The binder covers a patch of a bacterial fatty-acid-CoA ligase where two helices, the end of a strand and neighbouring loops meet. A proline and a phenylalanine give the patch a nonpolar centre, bordered by charged side chains and exposed backbone.

The target sequence is: MRYAIPGDYAQVEEDGTVTMLGRGSVSINSGGEKVYPEEVEAALKGHPDVFDALVVGVPDPRYGQQVAAVVQARPGCRPSLAELDSFVRSEIAGYKVPRSLWFVDEVKRSPAGKPDYRWAKEQTEARPADDVHAGHVTSGS

The starting binder, a 73-residue miniprotein, is: SFYDGMSPLELIEIARKKFEEIFAERLKENPSLDPQKVKIKMLRAAGKATRAIERANGKVDIDKLVLYFAAQN

Predicted starting complex, target first:
């Protein structure tokens, strides 16, 4: 049973902790699994080399969508997708981990400070990923 | 303090080196620990310290901050 907190949805984990699922955010559907960008973004931003991140779904001929990250690295840093994968797997399930990565100089947010997911998706459409999961091809994804 | 006049970026680098030392000592003291799991814990501590240093614009006690986040991880 899903519990509603004012303006948000929440899920109770097996260890009794409460995970906020976000307020009305668009989920990514990857292979029948729902992925909430905010959860993945929070996990990525825990890494000392990540300043900011937006997570979007990109087309995938096998899974409908796959999870992708648009990352603003901290000055002098450029963490690989493999490193970010290893880091976040201890906090989020493997199917939620980004399969492709784009670096940007600055993450764009609306004048109100909200994530600009349209802009983030445009980054993934404008050029090939900067890093991809080993053995994965992002052409046409 | 000993770090007076340093930029937040310089302080972040100092904190990273201190976490590397602390977590390397954990592995030395208990060789049965998984090095990859220890590295992940080190990165989490460093990430939290980085955010704290930035939020405070470098006006933090680095030694206390490092010990605090190392103990949590």
């Amino acid at each position: 049973m899903r519990y509603a907190i004012p303006g948000d949805y929440a899920q109770v984990e097996e260890d009794g902790t409460v995970t906020m699922l976000g307020r009305g955010s668009v989920s990514i559907n990857s292979g029948g699994e729902k992925v909430y960008p905010e959860e993945v973004e929070a996990a990525l931003k825990g890494h000392p080399d990540v300043f900011d991140a937006l997570v979007v779904g990109v087309p995938d001929p096998r899974y409908g969508q796959q999870v992708a990250a648009v990352v603003q690295a901290r000055p002098g840093c450029r963490p690989s997708l493999a490193e970010l994968d290893s880091f976040v797997r201890s906090e989020i399930a493997g199917y939620k981990v980004p399969r492709s990565l784009w670096f940007v100089d600055e993450v764009k947010r609306s004048p109100a400070g909200k994530p600009d997911y349209r802009w983030a998706k445009e980054q993934t459409e404008a050029r090939p990923a900067d890093d991809v999961h080993a053995g994965h091809v992002t052409s046409g994804s | 303090s000993f770090y007076d006049g340093m930029s937040p970026l310089e302080l972040i680098e100092i904190a990273r080196k201190k976490f590397e030392e602390i977590f390397a000592e954990r592995l030395k003291e208990n060789p049965s620990l998984d090095p990859q799991k220890v590295k992940i814990k080190m990165l989490r501590a460093a990430g939290k310290a980085t955010r704290a240093i930035e939020r405070a614009n470098g006006k933090v006690d680095i030694d206390k901050l490092v010990l605090y986040f190392a103990a949590q991880n």

All structures here are computed, and every verdict on binding is a prediction drawn from a modelled interface rather than a measurement.

The binder's second helix supplies most of the contacts. Its I40, L43 and A46 cover target P48, S86 and F87, while its R44 reaches target F87, S90 and E91. Farther along, binder T50, R51 and E54 gather near target R74. From the first helix, R16 meets target P48 and D49. Each mutant is compared with the template, the best design so far, and all mutations are in the binder.

## R51Q and E54L

The mutant carrying R51Q and E54L ranks far lower than the starting design. Binder R51, although close to the like charge of target R74, donates hydrogen bonds to the backbone of target K45, V50 and F51, and binder E54 forms a salt bridge with R74. Glutamine is shorter and has fewer donors, and leucine cannot pair with a charge. Either loss may explain why the mutant has no reliable placement.

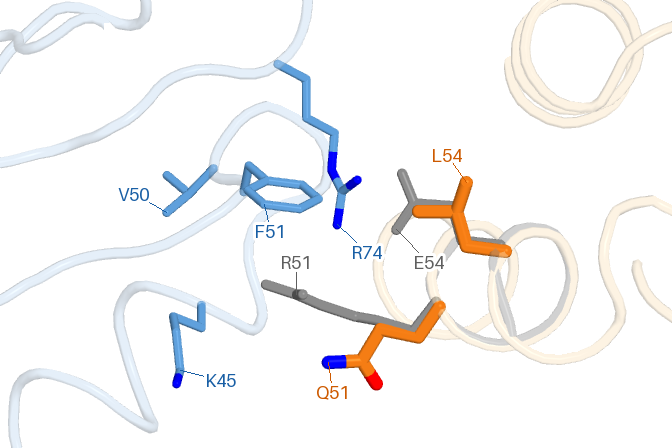
R51Q and E54L are overlaid on the template's pose near target K45, V50, F51 and R74, with old side chains gray, new ones orange and target residues blue. Dashes in these pictures mark polar contacts in a single prediction; the text follows the consensus of the predictions, so the two can differ.

## A46I and Y68N

With A46I and Y68N, predicted binding is stronger. Binder residue 46 rests against target P48 before and after, and isoleucine plausibly offers the proline ring more nonpolar surface. Position 68, in the third helix, makes no lasting target contact in either form. Binder R44 loses its packing against target E91 but keeps the salt bridge. The two contributions cannot be separated, and both mutations enter the template.

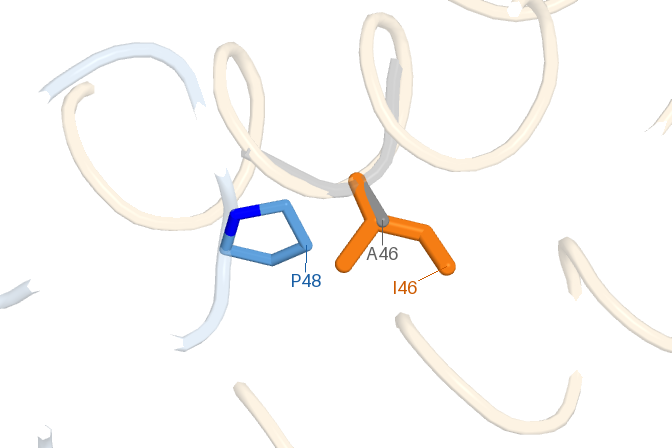
A46I is shown beside target P48.

## R16D and R44F

The calculation strongly disfavors R16D with R44F. Aspartate puts a negative charge where binder R16 paired with target D49. Phenylalanine can supply neither the hydrogen bond of binder R44 to target S90 nor its salt bridge to E91. The binding mode becomes uncertain, perhaps because both charge pairs are gone.

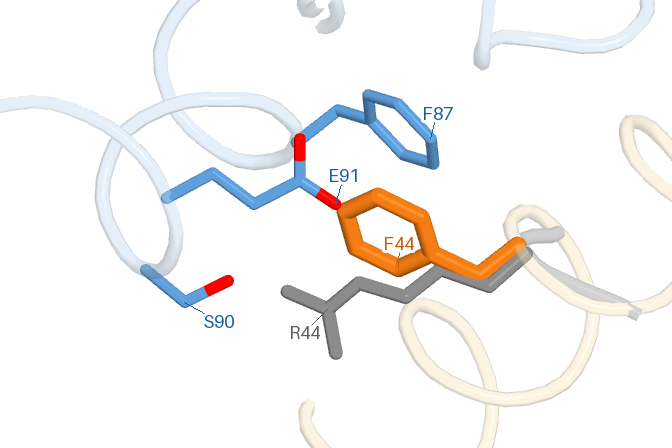
R44F is superimposed on the template's pose beside target F87, S90 and E91.

## I46R and G47L

Combining I46R and G47L gives a mutant far inferior by the score. Arginine brings a charge to the binder's nonpolar contact with target P48. Binder G47 only grazes target G46 and P48, but a glycine can mark a place with no room for a side chain, so leucine may hold the helix away. No dependable complex emerges to test either idea.

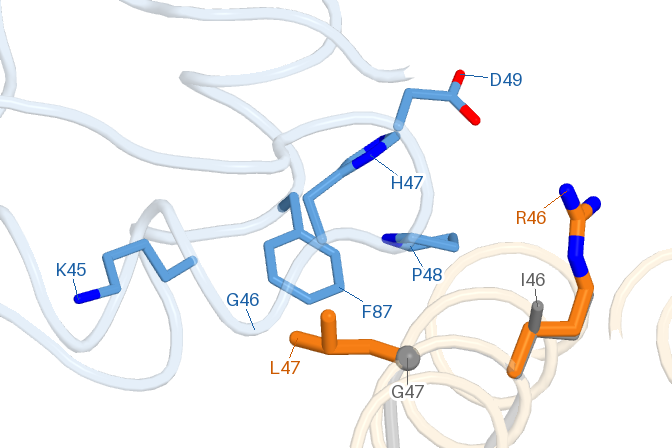
I46R and G47L are laid onto the template's pose near target K45 to D49 and F87.

## Q36K and G47P

Predicted binding is much weaker with Q36K and G47P, and the binder's position is unresolved. Binder Q36 has only a glancing contact with target S86. Proline at 47 is the likelier cause, since it adds bulk opposite target G46 and P48 and removes a backbone hydrogen bond within the main binding helix.

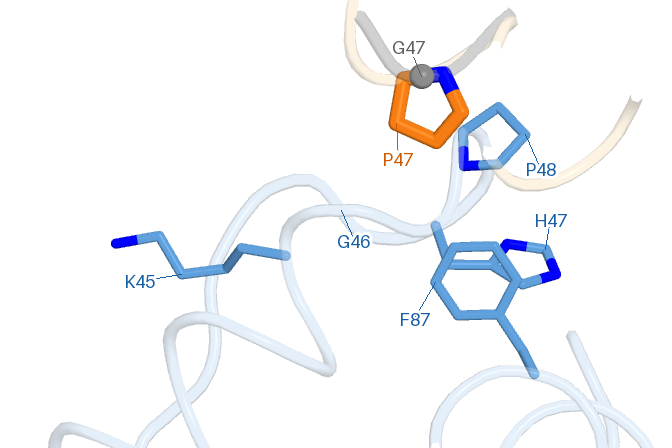
G47P is placed on the template's pose opposite target K45 to P48 and F87.

## L43R and R44N

The pair L43R and R44N ranks far below the template. Binder L43 bridges target P48 and F87, a nonpolar setting poorly suited to arginine. Asparagine at 44 is neutral and probably too short to reach target S90 and E91. The modelling settles on no clear arrangement.

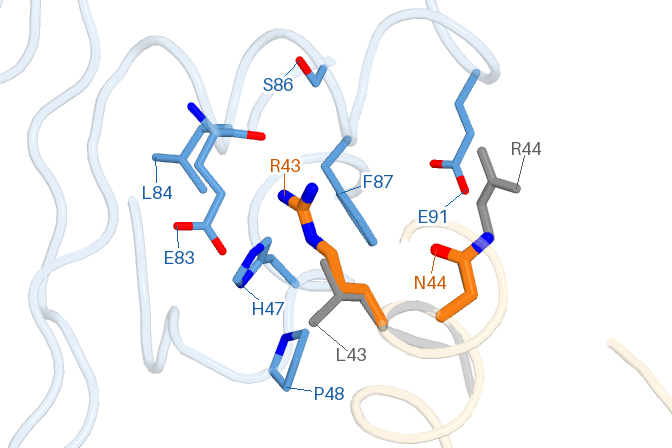
L43R and R44N are overlaid on the template's pose among target H47, P48, E83, L84, S86, F87 and E91.

## L43S and R44Y

L43S with R44Y is heavily disfavored, with no trustworthy docking. Small, polar serine would leave target P48 and F87 less covered than leucine does. Tyrosine can form a hydrogen bond but lacks the charge with which binder R44 engages target E91.

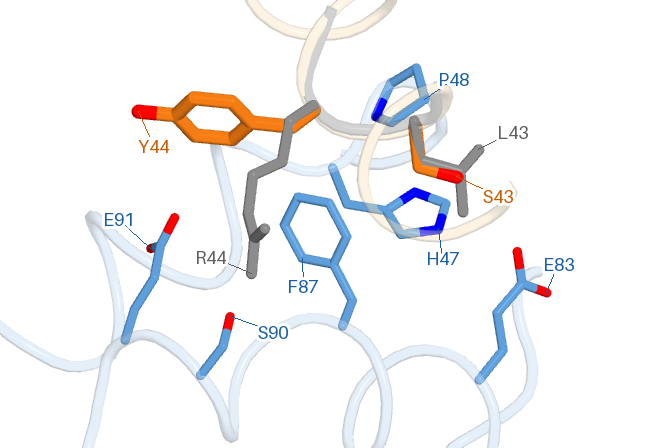
L43S and R44Y are superimposed on the template's pose near target H47, P48, E83, F87, S90 and E91.

## Q36S and T50F

By the score, the Q36S and T50F mutant is far inferior. Serine gives up the faint contact of binder Q36 with target S86. Binder T50 lies against target R74, and phenylalanine keeps that contact while also reaching P48. Binder R44 gains packing against target E91 and a hydrogen bond to the backbone of F87. These mostly added contacts do not account for the decline.

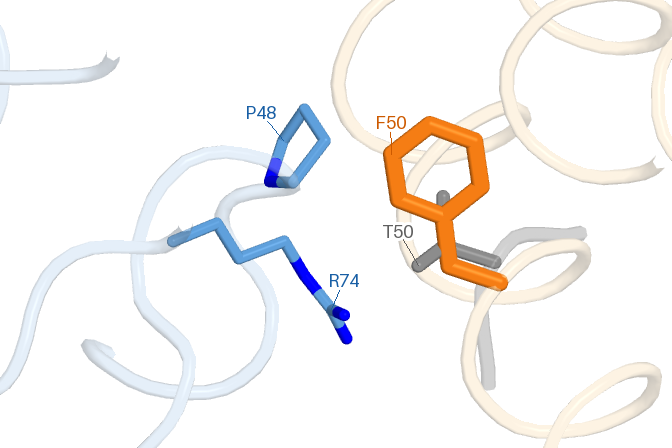
T50F is shown with target P48 and R74.

## R16Y and L43F

R16Y together with L43F makes predicted binding much weaker. Tyrosine cannot preserve the salt bridge to target D49. Phenylalanine keeps binder position 43 nonpolar, but its rigid ring may fit between target P48 and F87 less well than leucine. The complex is too uncertain to distinguish these effects.

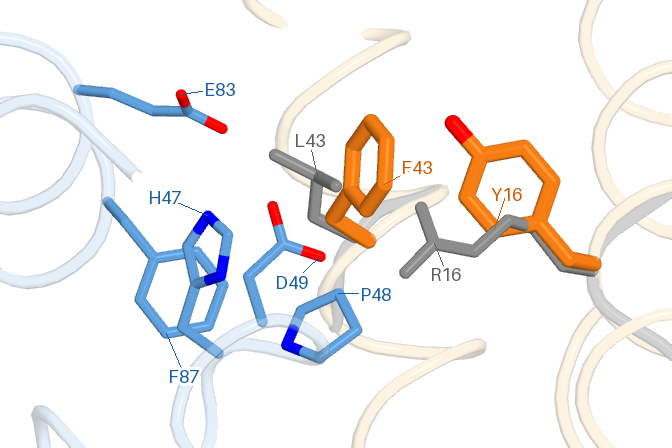
R16Y and L43F are laid onto the template's pose near target H47, P48, D49, E83 and F87.

## K41R and G47A

The mutant with K41R and G47A ranks much lower and has no well-defined binding mode. Binder K41 makes no persistent target contact, and arginine retains its charge. Suspicion therefore falls on position 47, where even a methyl group may crowd target G46 and P48, although alanine ordinarily stabilizes a helix.

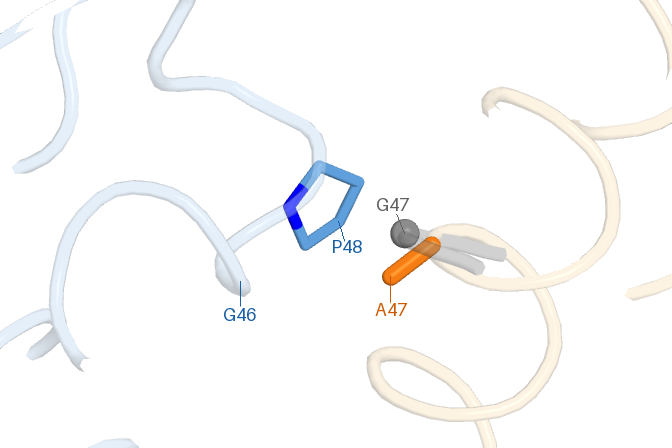
G47A is shown next to target G46 and P48.

## R16D and I40A

Pairing R16D with I40A is strongly disfavored. Aspartate again swaps attraction to target D49 for likely repulsion, and alanine removes most of the side chain that lies across target S86 and F87. Both changes could contribute, and the mutant cannot be placed with assurance.

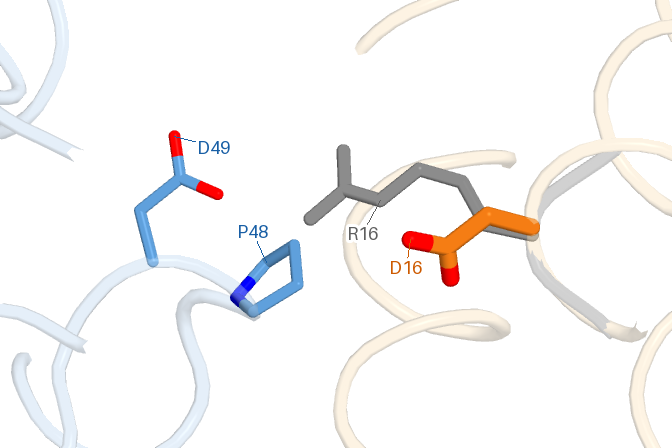
R16D is overlaid on the template's pose beside target P48 and D49.

## I40Y and G47N

For I40Y with G47N, predicted binding is far weaker. Tyrosine keeps the contact with target F87, trades S86 for S90 and hydrogen-bonds to E91. Asparagine presses against target G46, H47 and P48, where glycine made little contact. The binder shifts, and its R44 loses the hydrogen bond to target S90. The larger side chains seem to gain contacts by displacing the helix.

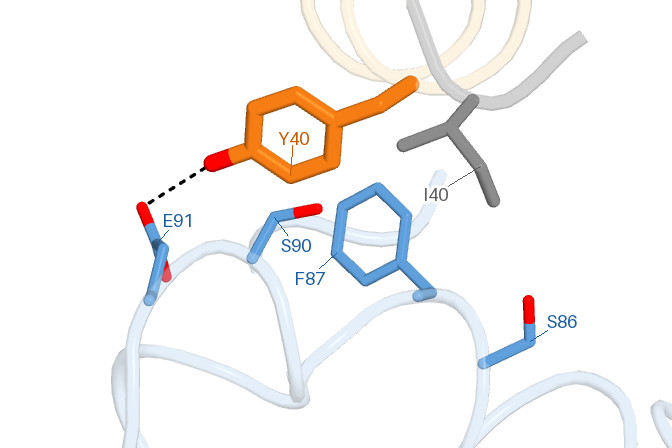
I40Y is shown among target S86, F87, S90 and E91.

## F19T and I62L

The mutant bearing F19T and I62L is superior by the score. Neither position, in the first and third helices respectively, holds a steady target contact before or after. Binder R44 regains its packing against target E91. Altered packing within the binder might adjust the binding helix, but the contacts offer no direct explanation. Both mutations join A46I and Y68N in the template.

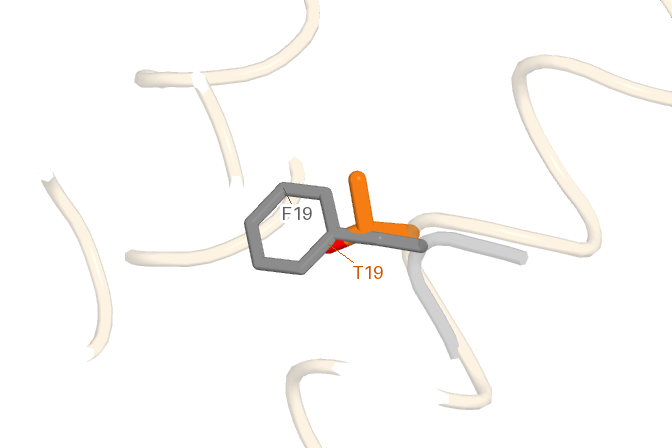
F19T is shown with no target residue near enough to draw.

## K39H and I40V

K39H with I40V ranks lower than the new template. Binder position 39 makes no stable target contact as lysine or histidine. Valine, one carbon smaller than isoleucine, still meets target F87 but no longer reaches S86, which may account for the loss.

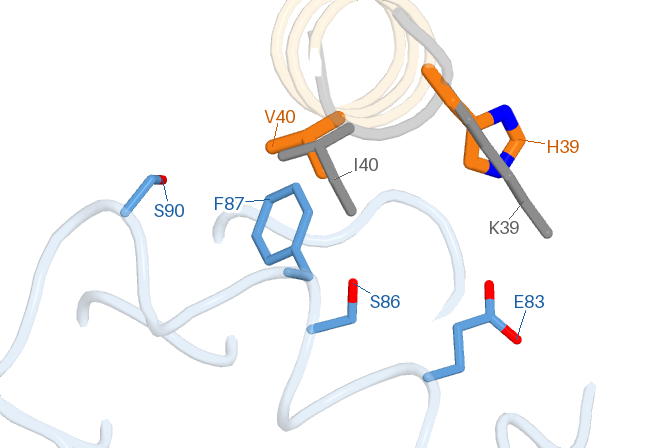
K39H and I40V are shown near target E83, S86, F87 and S90.

## I40Q and L43V

The calculation weighs heavily against I40Q with L43V and yields no convincing complex. Glutamine brings a polar amide to target S86 and F87 in place of isoleucine, while valine may be too short to span P48 and F87. Together they probably erode the nonpolar centre of the interface.

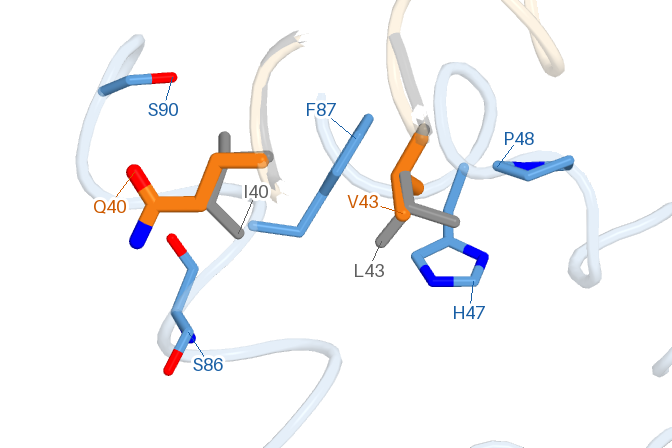
I40Q and L43V are superimposed on the template's pose near target H47, P48, S86, F87 and S90.

## R44I and G47V

R44I and G47V leave predicted binding much weaker and the binder's orientation in doubt. Isoleucine might still touch target F87 but cannot make arginine's polar bonds to S90 and E91. Valine adds a branched side chain where binder G47 skims target G46 and P48.

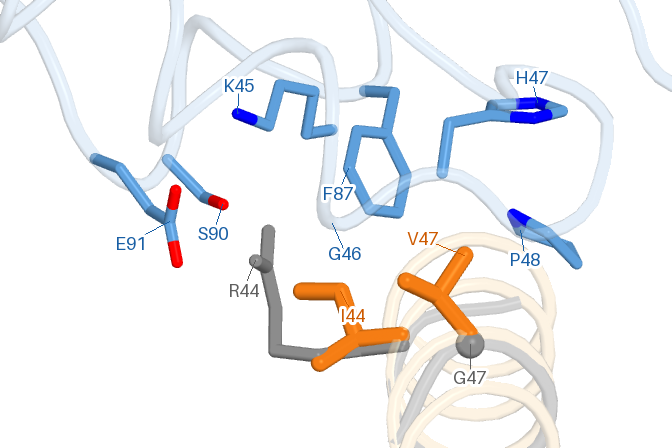
R44I and G47V are laid onto the template's pose near target K45 to P48, F87, S90 and E91.

## I40V and R44Y

The I40V and R44Y mutant is far inferior by the score, and its placement is unreliable. Valine shortens the side chain covering target S86 and F87, and tyrosine forfeits the salt bridge to E91. Since I40V costs less alongside K39H, the loss of binder R44 probably explains the steeper fall.

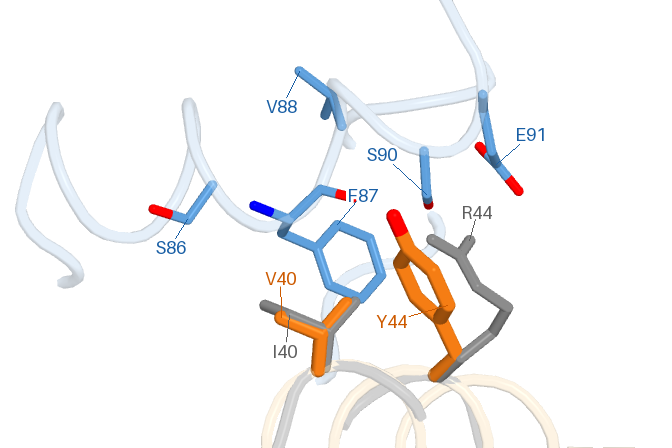
I40V and R44Y are overlaid on the template's pose near target S86, F87, V88, S90 and E91.

## What the predictions favor

The best design carries F19T, A46I, I62L and Y68N. It ranks far higher than the start, and its interface is modelled with confidence.

Its sequence is: SFYDGMSPLELIEIARKKTEEIFAERLKENPSLDPQKVKIKMLRAIGKATRAIERANGKVDLDKLVLNFAAQN

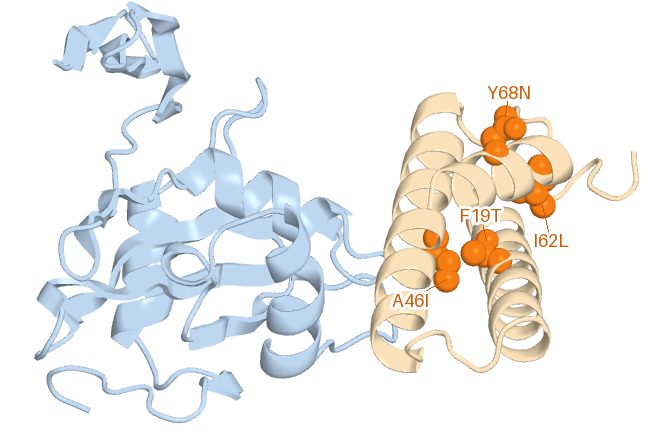
The final complex is shown with the target pale blue, the binder pale orange and the side chains that differ from the start as orange spheres.

Because mutations come in pairs, preferences at single positions remain inferences. The predictions favor medium-sized aliphatic side chains over target P48, S86 and F87, supplied by binder I40, L43 and I46. Every mutant with a smaller, polar or aromatic residue at 40 or 43 ranks lower. Binder position 47 appears to need glycine, allowing a close approach to target G46 and P48.

Around this centre, the calculation favors binder R44 against target F87, S90 and E91, and binder R16 opposite target D49. On thinner evidence, it also favors binder R51 for hydrogen bonds to the target backbone, and binder T50 and E54 beside target R74. The changes to avoid are breaking these charge pairs, putting charge into the nonpolar centre and adding bulk at 47 or 50, even when that bulk creates new contacts.